A binder for this site on the DUF413 domain-containing protein from Oceanospirillaceae faces a mixed chemical problem. Its helices and loops present hydrocarbon, charged side chains and exposed backbone close together, so covering the nonpolar surface risks stripping water from polar groups that then need new partners.

The target sequence is: MELETKFHDCFRTDKRFEDKVHFPYGFLKSGEFTIEQAGLLDLKGNAYQELATGLRKPRGEAEREFVAFCSGKKQAETVHERLWQRYQSKVTAASNTVSFNKKRLSQSVLSEEEM

The starting binder, a nanobody, is: QVQLVESGGALVQPGGSLRLSCAASGFTFSDSVMRWYRQAPGKEREWVAAIAISGSRKTYEDSVKGRFTISRDDARNTVYLQMNSLKPEDTAVYYCAAVELTRGRRPLFIDRKDHWGQGTQVTVSS

The two are predicted to dock like this:
Amino acid sequence: MELETKFHDCFRTDKRFEDKVHFPYGFLKSGEFTIEQAGLLDLKGNAYQELATGLRKPRGEAEREFVAFCSGKKQAETVHERLWQRYQSKVTAASNTVSFNKKRLSQSVLSEEEM
Amino acid sequence: QVQLVESGGALVQPGGSLRLSCAASGFTFSDSVMRWYRQAPGKEREWVAAIAISGSRKTYEDSVKGRFTISRDDARNTVYLQMNSLKPEDTAVYYCAAVELTRGRRPLFIDRKDHWGQGTQVTVSS
């Protein structure tokens, strides 16, 4: 039981992922995500962000594949990769009419100080 | 032209300290997560430390935590690694690396680009 729980907990985090700039009432209430997708973002979104930005060493095949997807070496295939792609598309669309700048990008997807 | 140029590598006695610098050019340093890696002879390259775009979050490999400190100076496009209490096991070529985050092509997607320096030798020996 304990080993199974630990073994199945890929993309582990200690902190719930939030993006109050783009989703002030949470992911589920935004209408942009299913119940399962919102739950995964809540529980694993900080791991997705850390892996995508290189702040975290990938552990195991699922995380290494996720980094490869973020690096453009493969298309989104797993639930985690498709979910992160969907999340980024929503955040990027909200910023689409504004030129790229480090603060806006960092605050929505890559900022670690966002809460 | 992307460049990451490490400096500060030297021969030092156990217990000593060194500060590595990495000067960056040819990409948007302020939109990049900066990292340090190292490779000992006959070993695979290993992740050492990373610092977020904001500079406020820093992550370290367990074996260097408490001894090494990563920092960045965006005005100078430079990342640093302060290495204290050095051990013979820290002997390696140290590489500066960057994860540049840019807007993707089609569909609209944020791409990650990885850049690497050429390395600087750190030797810890009596």

All structures and binding effects described here are predicted by computation, and none has been measured. Residues are numbered sequentially along each chain, not by an antibody scheme. Each mutant is made from, and compared with, the current lead, initially the starting nanobody.

## Mutant 1: Arg35Tyr

Arg35, in the binder's CDR1, rests against target Gly54. Arg35Tyr is strongly disfavored by the calculation. No reliable pose emerges, but a rigid ring plausibly fits against the glycine less readily than a flexible chain does.

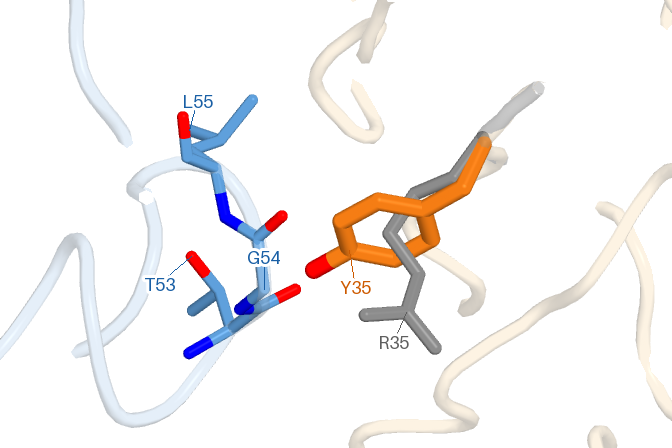
Arg35Tyr is overlaid on the earlier pose near target Thr53, Gly54 and Leu55, with the old side chain gray, the new orange and the target blue. The close-ups each come from a single predicted structure, whose polar contacts are dashed; a bond that most other predictions lack is treated as absent in the text.

## Mutant 2: Ser56Asn and Arg112Ile

Ser56 in CDR2 has no stable contact, whereas Arg112 in CDR3 hydrogen-bonds to the target's Leu51 backbone and touches its Ala52, Cys70 and Ser71. The pair of mutations is predicted to be harmless, but is not adopted. Neither new residue engages the target. The binder shifts, and its framework Trp47 gains a hydrogen bond to the target's Gly54 backbone, which may offset the loss.

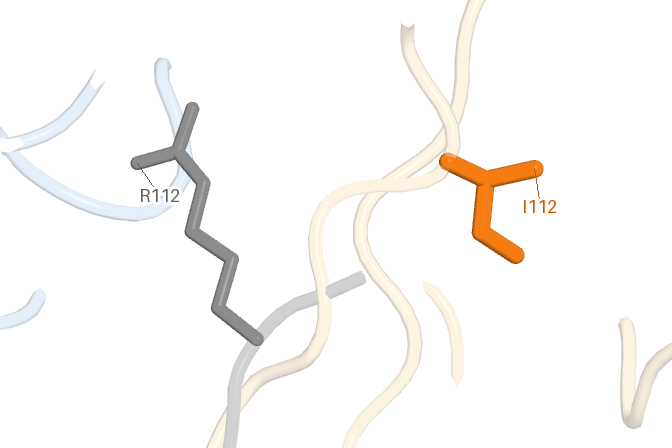
Arg112Ile is shown with the old binder overlaid on the new pose.

## Mutant 3: Ala50His and Thr59Trp

Both CDR2 positions meet target Leu55, Ala50 by packing and Thr59 by a hydrogen bond to its backbone. The mutant comes out far behind in the prediction. It cannot be placed with confidence, and either larger ring could crowd the leucine.

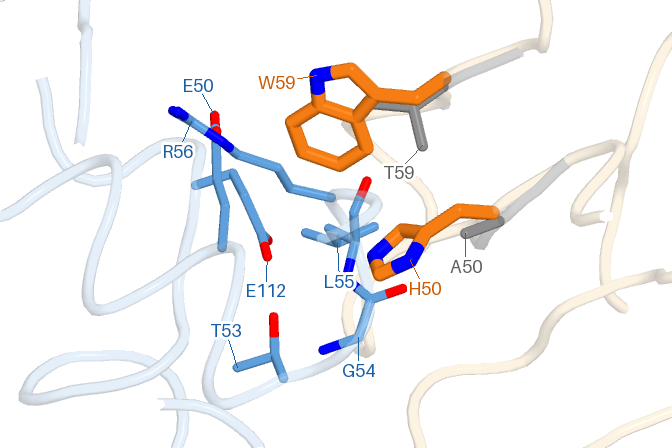
Ala50His and Thr59Trp are overlaid on the earlier pose near target Gly54, Leu55 and Arg56.

## Mutant 4: Asp31Gln

Asp31 in CDR1 has no consistent partner. With glutamine there, the modelled interaction is essentially unchanged, and the current lead stands. Gln31 also stays free, although the pose moves and binder Leu108 settles against target Thr92. The charge at position 31 seems to matter little.

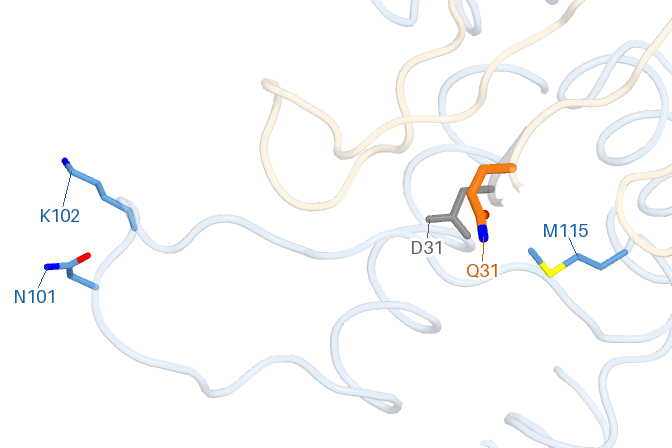
Asp31Gln is shown with target Asn101, Lys102 and Met115.

## Mutant 5: Ile51Leu, Val99Ile, Leu108Tyr and Arg112Lys

Ile51 in CDR2 grazes target Leu55. In CDR3, Val99 lies against target Thr53, Leu108 brushes target Ser89 and Thr92, and Arg112 bonds to the target's Leu51 backbone. This combination badly underperforms in silico and yields no dependable pose. Since losing Arg112 is tolerated in mutant 2, altered shape at the other positions is the likelier cause.

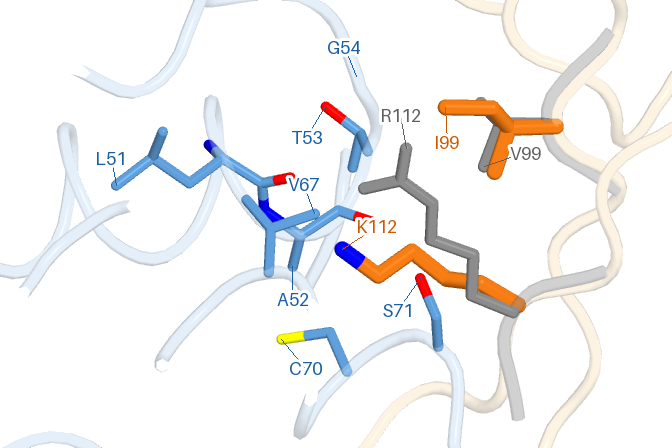
Arg112Lys and Val99Ile are overlaid on the earlier pose near target Leu51, Thr53 and Cys70.

## Mutant 6: Asp31Asn and Ile110Leu

Binder Asp31 is unengaged, while Ile110 in CDR3 touches target Leu105. The modelled interaction gets stronger, and this mutant becomes the current lead. Neither new residue holds a steady contact, so the contacts do not explain the gain, and neither mutation can be credited alone.

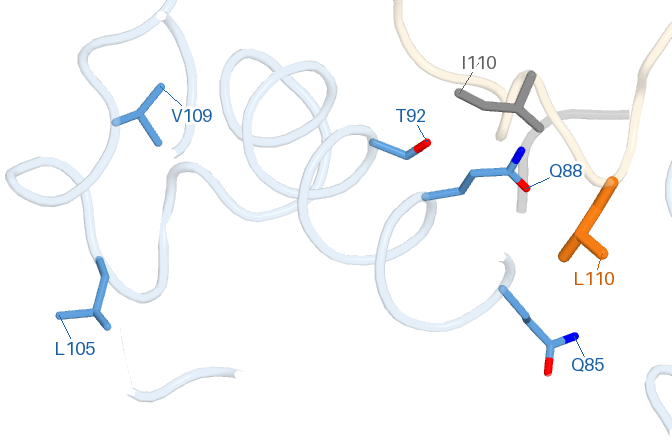
Ile110Leu is shown with target Gln88, Thr92 and Leu105.

## Mutant 7: Ala50Thr and Arg105Ser

Binder Ala50 sits against target Leu55, and Arg105 in CDR3 has no lasting partner. Together the mutations are predicted to be very harmful. The pose is uncertain, but the result echoes mutant 3 and suggests little spare room at position 50, though neither mutant isolates it.

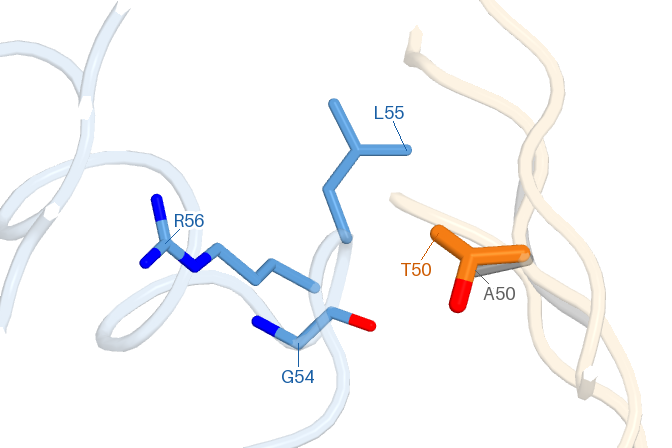
Ala50Thr is overlaid on the earlier pose near target Gly54, Leu55 and Arg56.

## Mutant 8: Ile51Glu, Ala52Met, Val99Glu and Gly104Tyr

In CDR2, Ala52 contacts target Leu55 and Ile51 skims it. In CDR3, Val99 meets target Thr53 and Gly104 is free. The calculation heavily disfavors this set, leaving no trustworthy pose. Burying carboxylates in place of hydrocarbon may be costly, and methionine may be too long for its site.

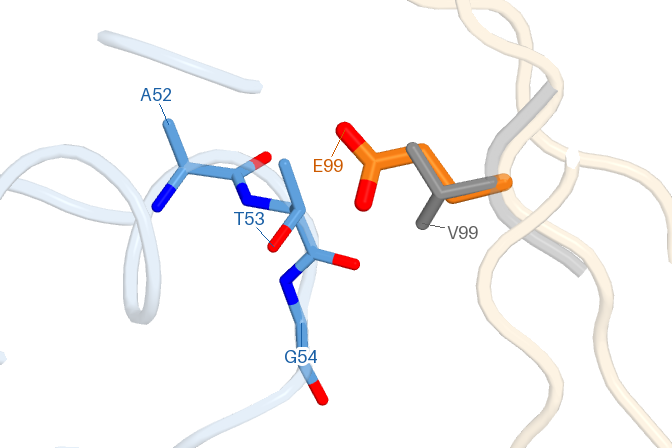
Val99Glu is overlaid on the earlier pose near target Ala52, Thr53 and Gly54.

## Mutant 9: Ala52Ser

This mutation adds a hydroxyl to binder Ala52, beside target Leu55. It is predicted to be helpful and joins the current lead. Ser52 keeps the leucine contact, while binder Glu61 loses a salt bridge to target Lys57 and binder Leu101 leaves target Thr53. Serine appears small enough to fit, but these contacts do not account for the improvement.

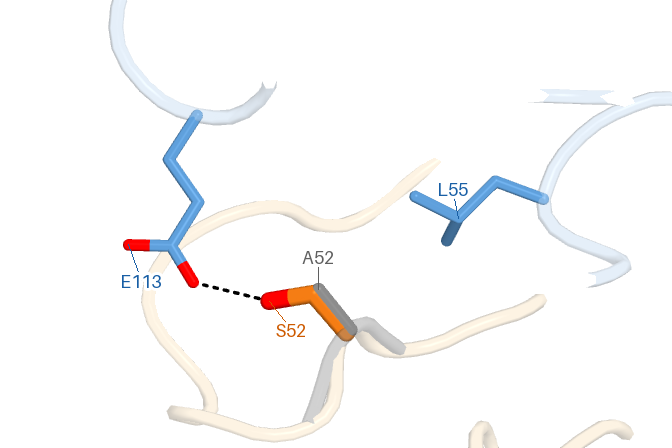
Ala52Ser is shown near target Leu55 and Glu113, with the old binder overlaid on the new pose.

## Mutant 10: Val33Tyr, Arg57Tyr, Arg106Met and Arg112Ala

Val33 in CDR1 covers target Thr53 and Leu55, and Arg57 in CDR2 forms a salt bridge with target Glu50. In CDR3, Arg106 bonds to the target backbone at Phe69 and Cys70, and Arg112 at Leu51. The modelled interaction gets much weaker, with no credible pose. Crowding at position 33 and the loss of the arginines' polar contacts could both contribute.

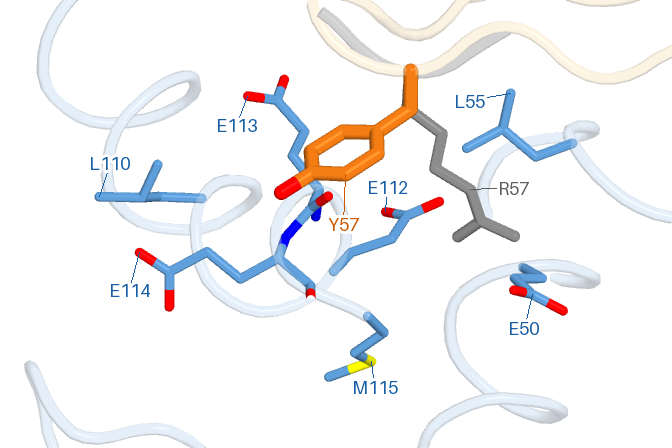
Arg57Tyr is overlaid on the earlier pose near target Glu50, Leu55 and Glu113.

## Mutant 11: Val33Ser and Ser52Trp

Binder Val33 and Ser52 both touch target Leu55, and the valine also reaches target Thr53. The prediction puts this mutant far behind. Its placement is unresolved, but serine probably gives up nonpolar contact at position 33, while tryptophan, like methionine before it, may overfill position 52.

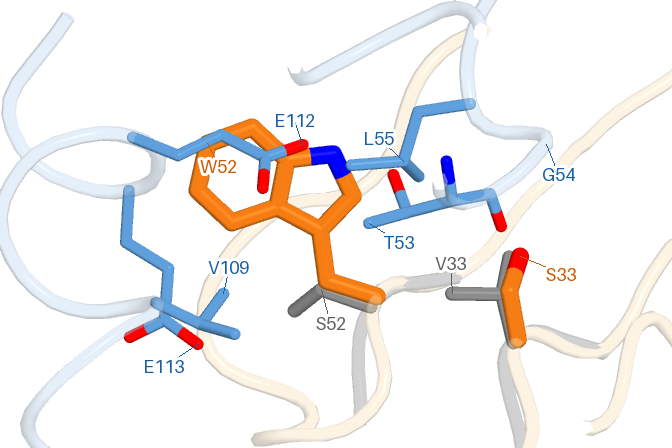
Val33Ser and Ser52Trp are overlaid on the earlier pose near target Thr53, Gly54 and Leu55.

## Mutant 12: Arg106Gly

Binder Arg106 hydrogen-bonds to the backbone of target Phe69 and Cys70. Arg106Gly underperforms in silico. The glycine finds no partner, and in the shifted pose binder Val99 leaves target Gly54 while binder Leu108 leaves target Ser89 and Thr92. New contacts from binder Phe109 to target Thr92 and binder Arg112 to the target's Ala52 backbone apparently fail to compensate in this version of the loop.

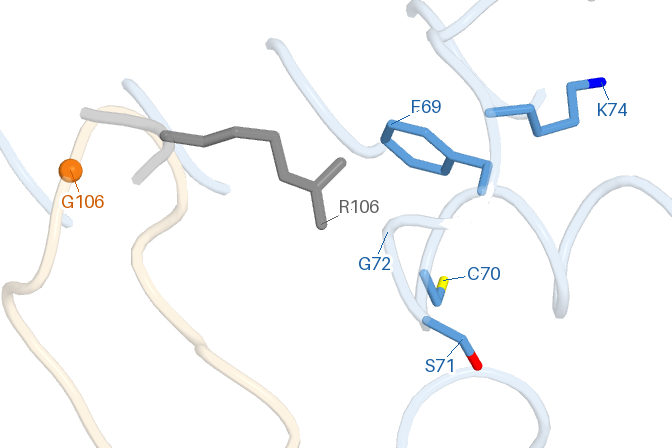
Arg106Gly is shown with target Phe69, Cys70 and Ser71.

## Mutant 13: Ile53Leu, Arg103Pro, Leu108Ile and Leu110Ile

Ile53 in CDR2 now lacks a stable contact. In CDR3, Arg103 lies on target Phe100, Leu108 rests on target Ser89 and Thr92, and Leu110 grazes target Cys70 and Leu105. The mutant is disfavored by the calculation. None of the new residues engages steadily, and binder Phe109 slides from target Phe69 and Cys70 to Val67 and Ser71. Proline and the β-branched isoleucines may reshape the loop at the expense of its packing.

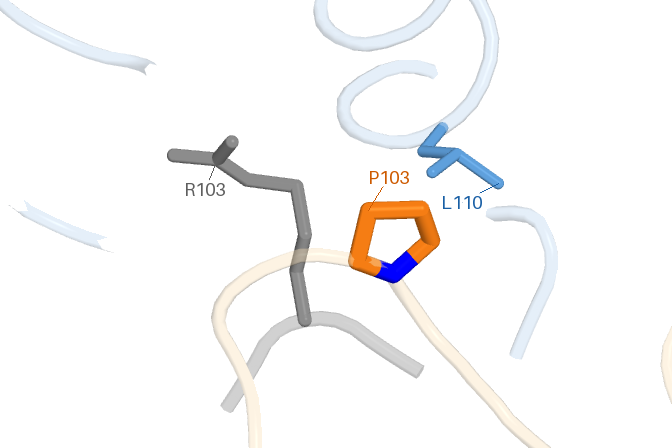
Arg103Pro is shown near target Leu110, with the old binder overlaid on the new pose.

## Mutant 14: Arg106Gly, Pro107Gly, Leu108Val and Phe109Val

Within this CDR3 stretch, Arg106 bonds to the target backbone, Pro107 is free, Leu108 meets target Ser89 and Thr92, and Phe109 nestles among target Phe69, Cys70, Trp84, Gln85 and Gln88. The mutant outperforms the current lead in silico and replaces it.

The pose changes, and binder Gly106 makes a backbone-to-backbone hydrogen bond with target Val109. The backbones of binder Gly107 and Val109 bond to target Gln49, the latter also to target Gln88, while binder Val108 packs against target Tyr87, Val91 and Val109. A slimmer, more flexible loop probably lets the main chain approach these partners. Arg106Gly alone is predicted to be harmful, so its effect appears to depend on its neighbors or to be outweighed by them.

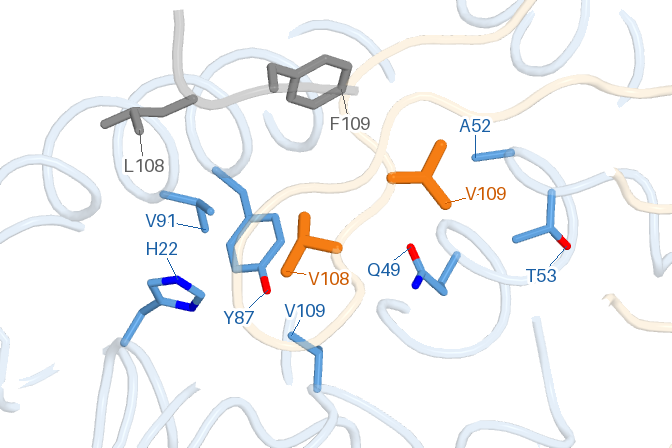
Leu108Val and Phe109Val are shown near target Gln49, Tyr87 and Val91, with the old binder overlaid on the new pose.

## Mutant 15: Arg35Gln, Val109His, Leu110His and Arg112Thr

Binder Arg35 touches target Gly54. In CDR3, Val109 lies against target Gln49 and Ala52, Leu110 against target Gln88 and Val91, and Arg112 bonds to target Leu51, Ala52 and Ser71. These mutations come out far behind in the prediction. No convincing pose remains, perhaps because polar rings suit the aliphatic sites poorly or because Arg35 is lost, as in mutant 1.

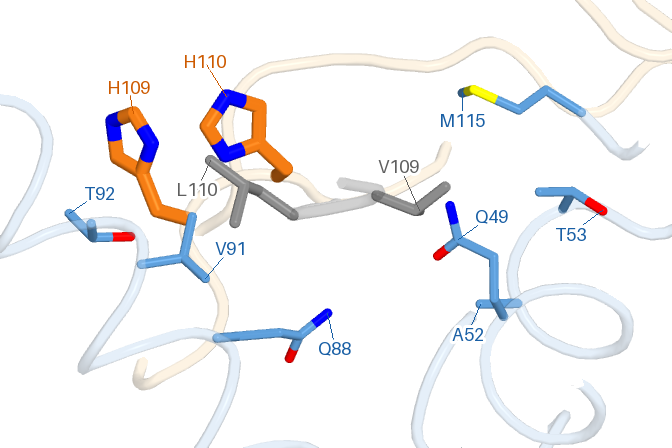
Val109His and Leu110His are overlaid on the earlier pose near target Gln49, Gln88 and Val91.

## The resulting design

The best design overall is mutant 14: QVQLVESGGALVQPGGSLRLSCAASGFTFSNSVMRWYRQAPGKEREWVAAISISGSRKTYEDSVKGRFTISRDDARNTVYLQMNSLKPEDTAVYYCAAVELTRGRGGVVLDRKDHWGQGTQVTVSS

It carries Asp31Asn, Ala52Ser, Arg106Gly, Pro107Gly, Leu108Val, Phe109Val and Ile110Leu. It comes out far ahead of the start in the prediction, with moderate confidence in the modelled interface.

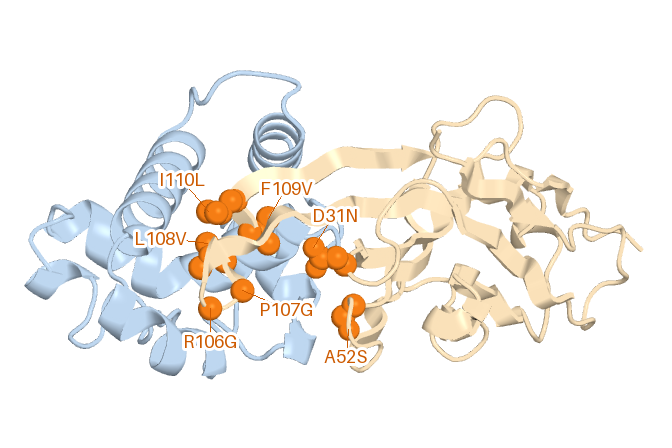
The final complex shows the target in pale blue and the binder in pale orange, with side chains that differ from the start as orange spheres.

The predictions favor a close fit around the target's Thr53, Gly54 and Leu55. On the binder, this means small residues at positions 50 and 52, valines at 33 and 99, arginine at 35, and Thr59 bonding to the target backbone. Nearby, binder Arg57 and Glu61 complement the charges of target Glu50 and Lys57.

In CDR3, they favor glycines at 106 and 107 together with valines at 108 and 109, followed by Leu110. This segment offers backbone hydrogen bonds to target Gln49 and Gln88, and aliphatic surface to target Tyr87 and Val91. Binder Arg112 adds hydrogen bonds, although it appears replaceable in the starting design.

The changes to avoid are bulky side chains around target Gly54 and Leu55, charged or polar groups at the aliphatic packing sites, and removal of Arg106 without the neighboring mutations. Of these, only Arg35Tyr and Arg106Gly are tested singly, so the remaining cautions are inferences from combined mutations.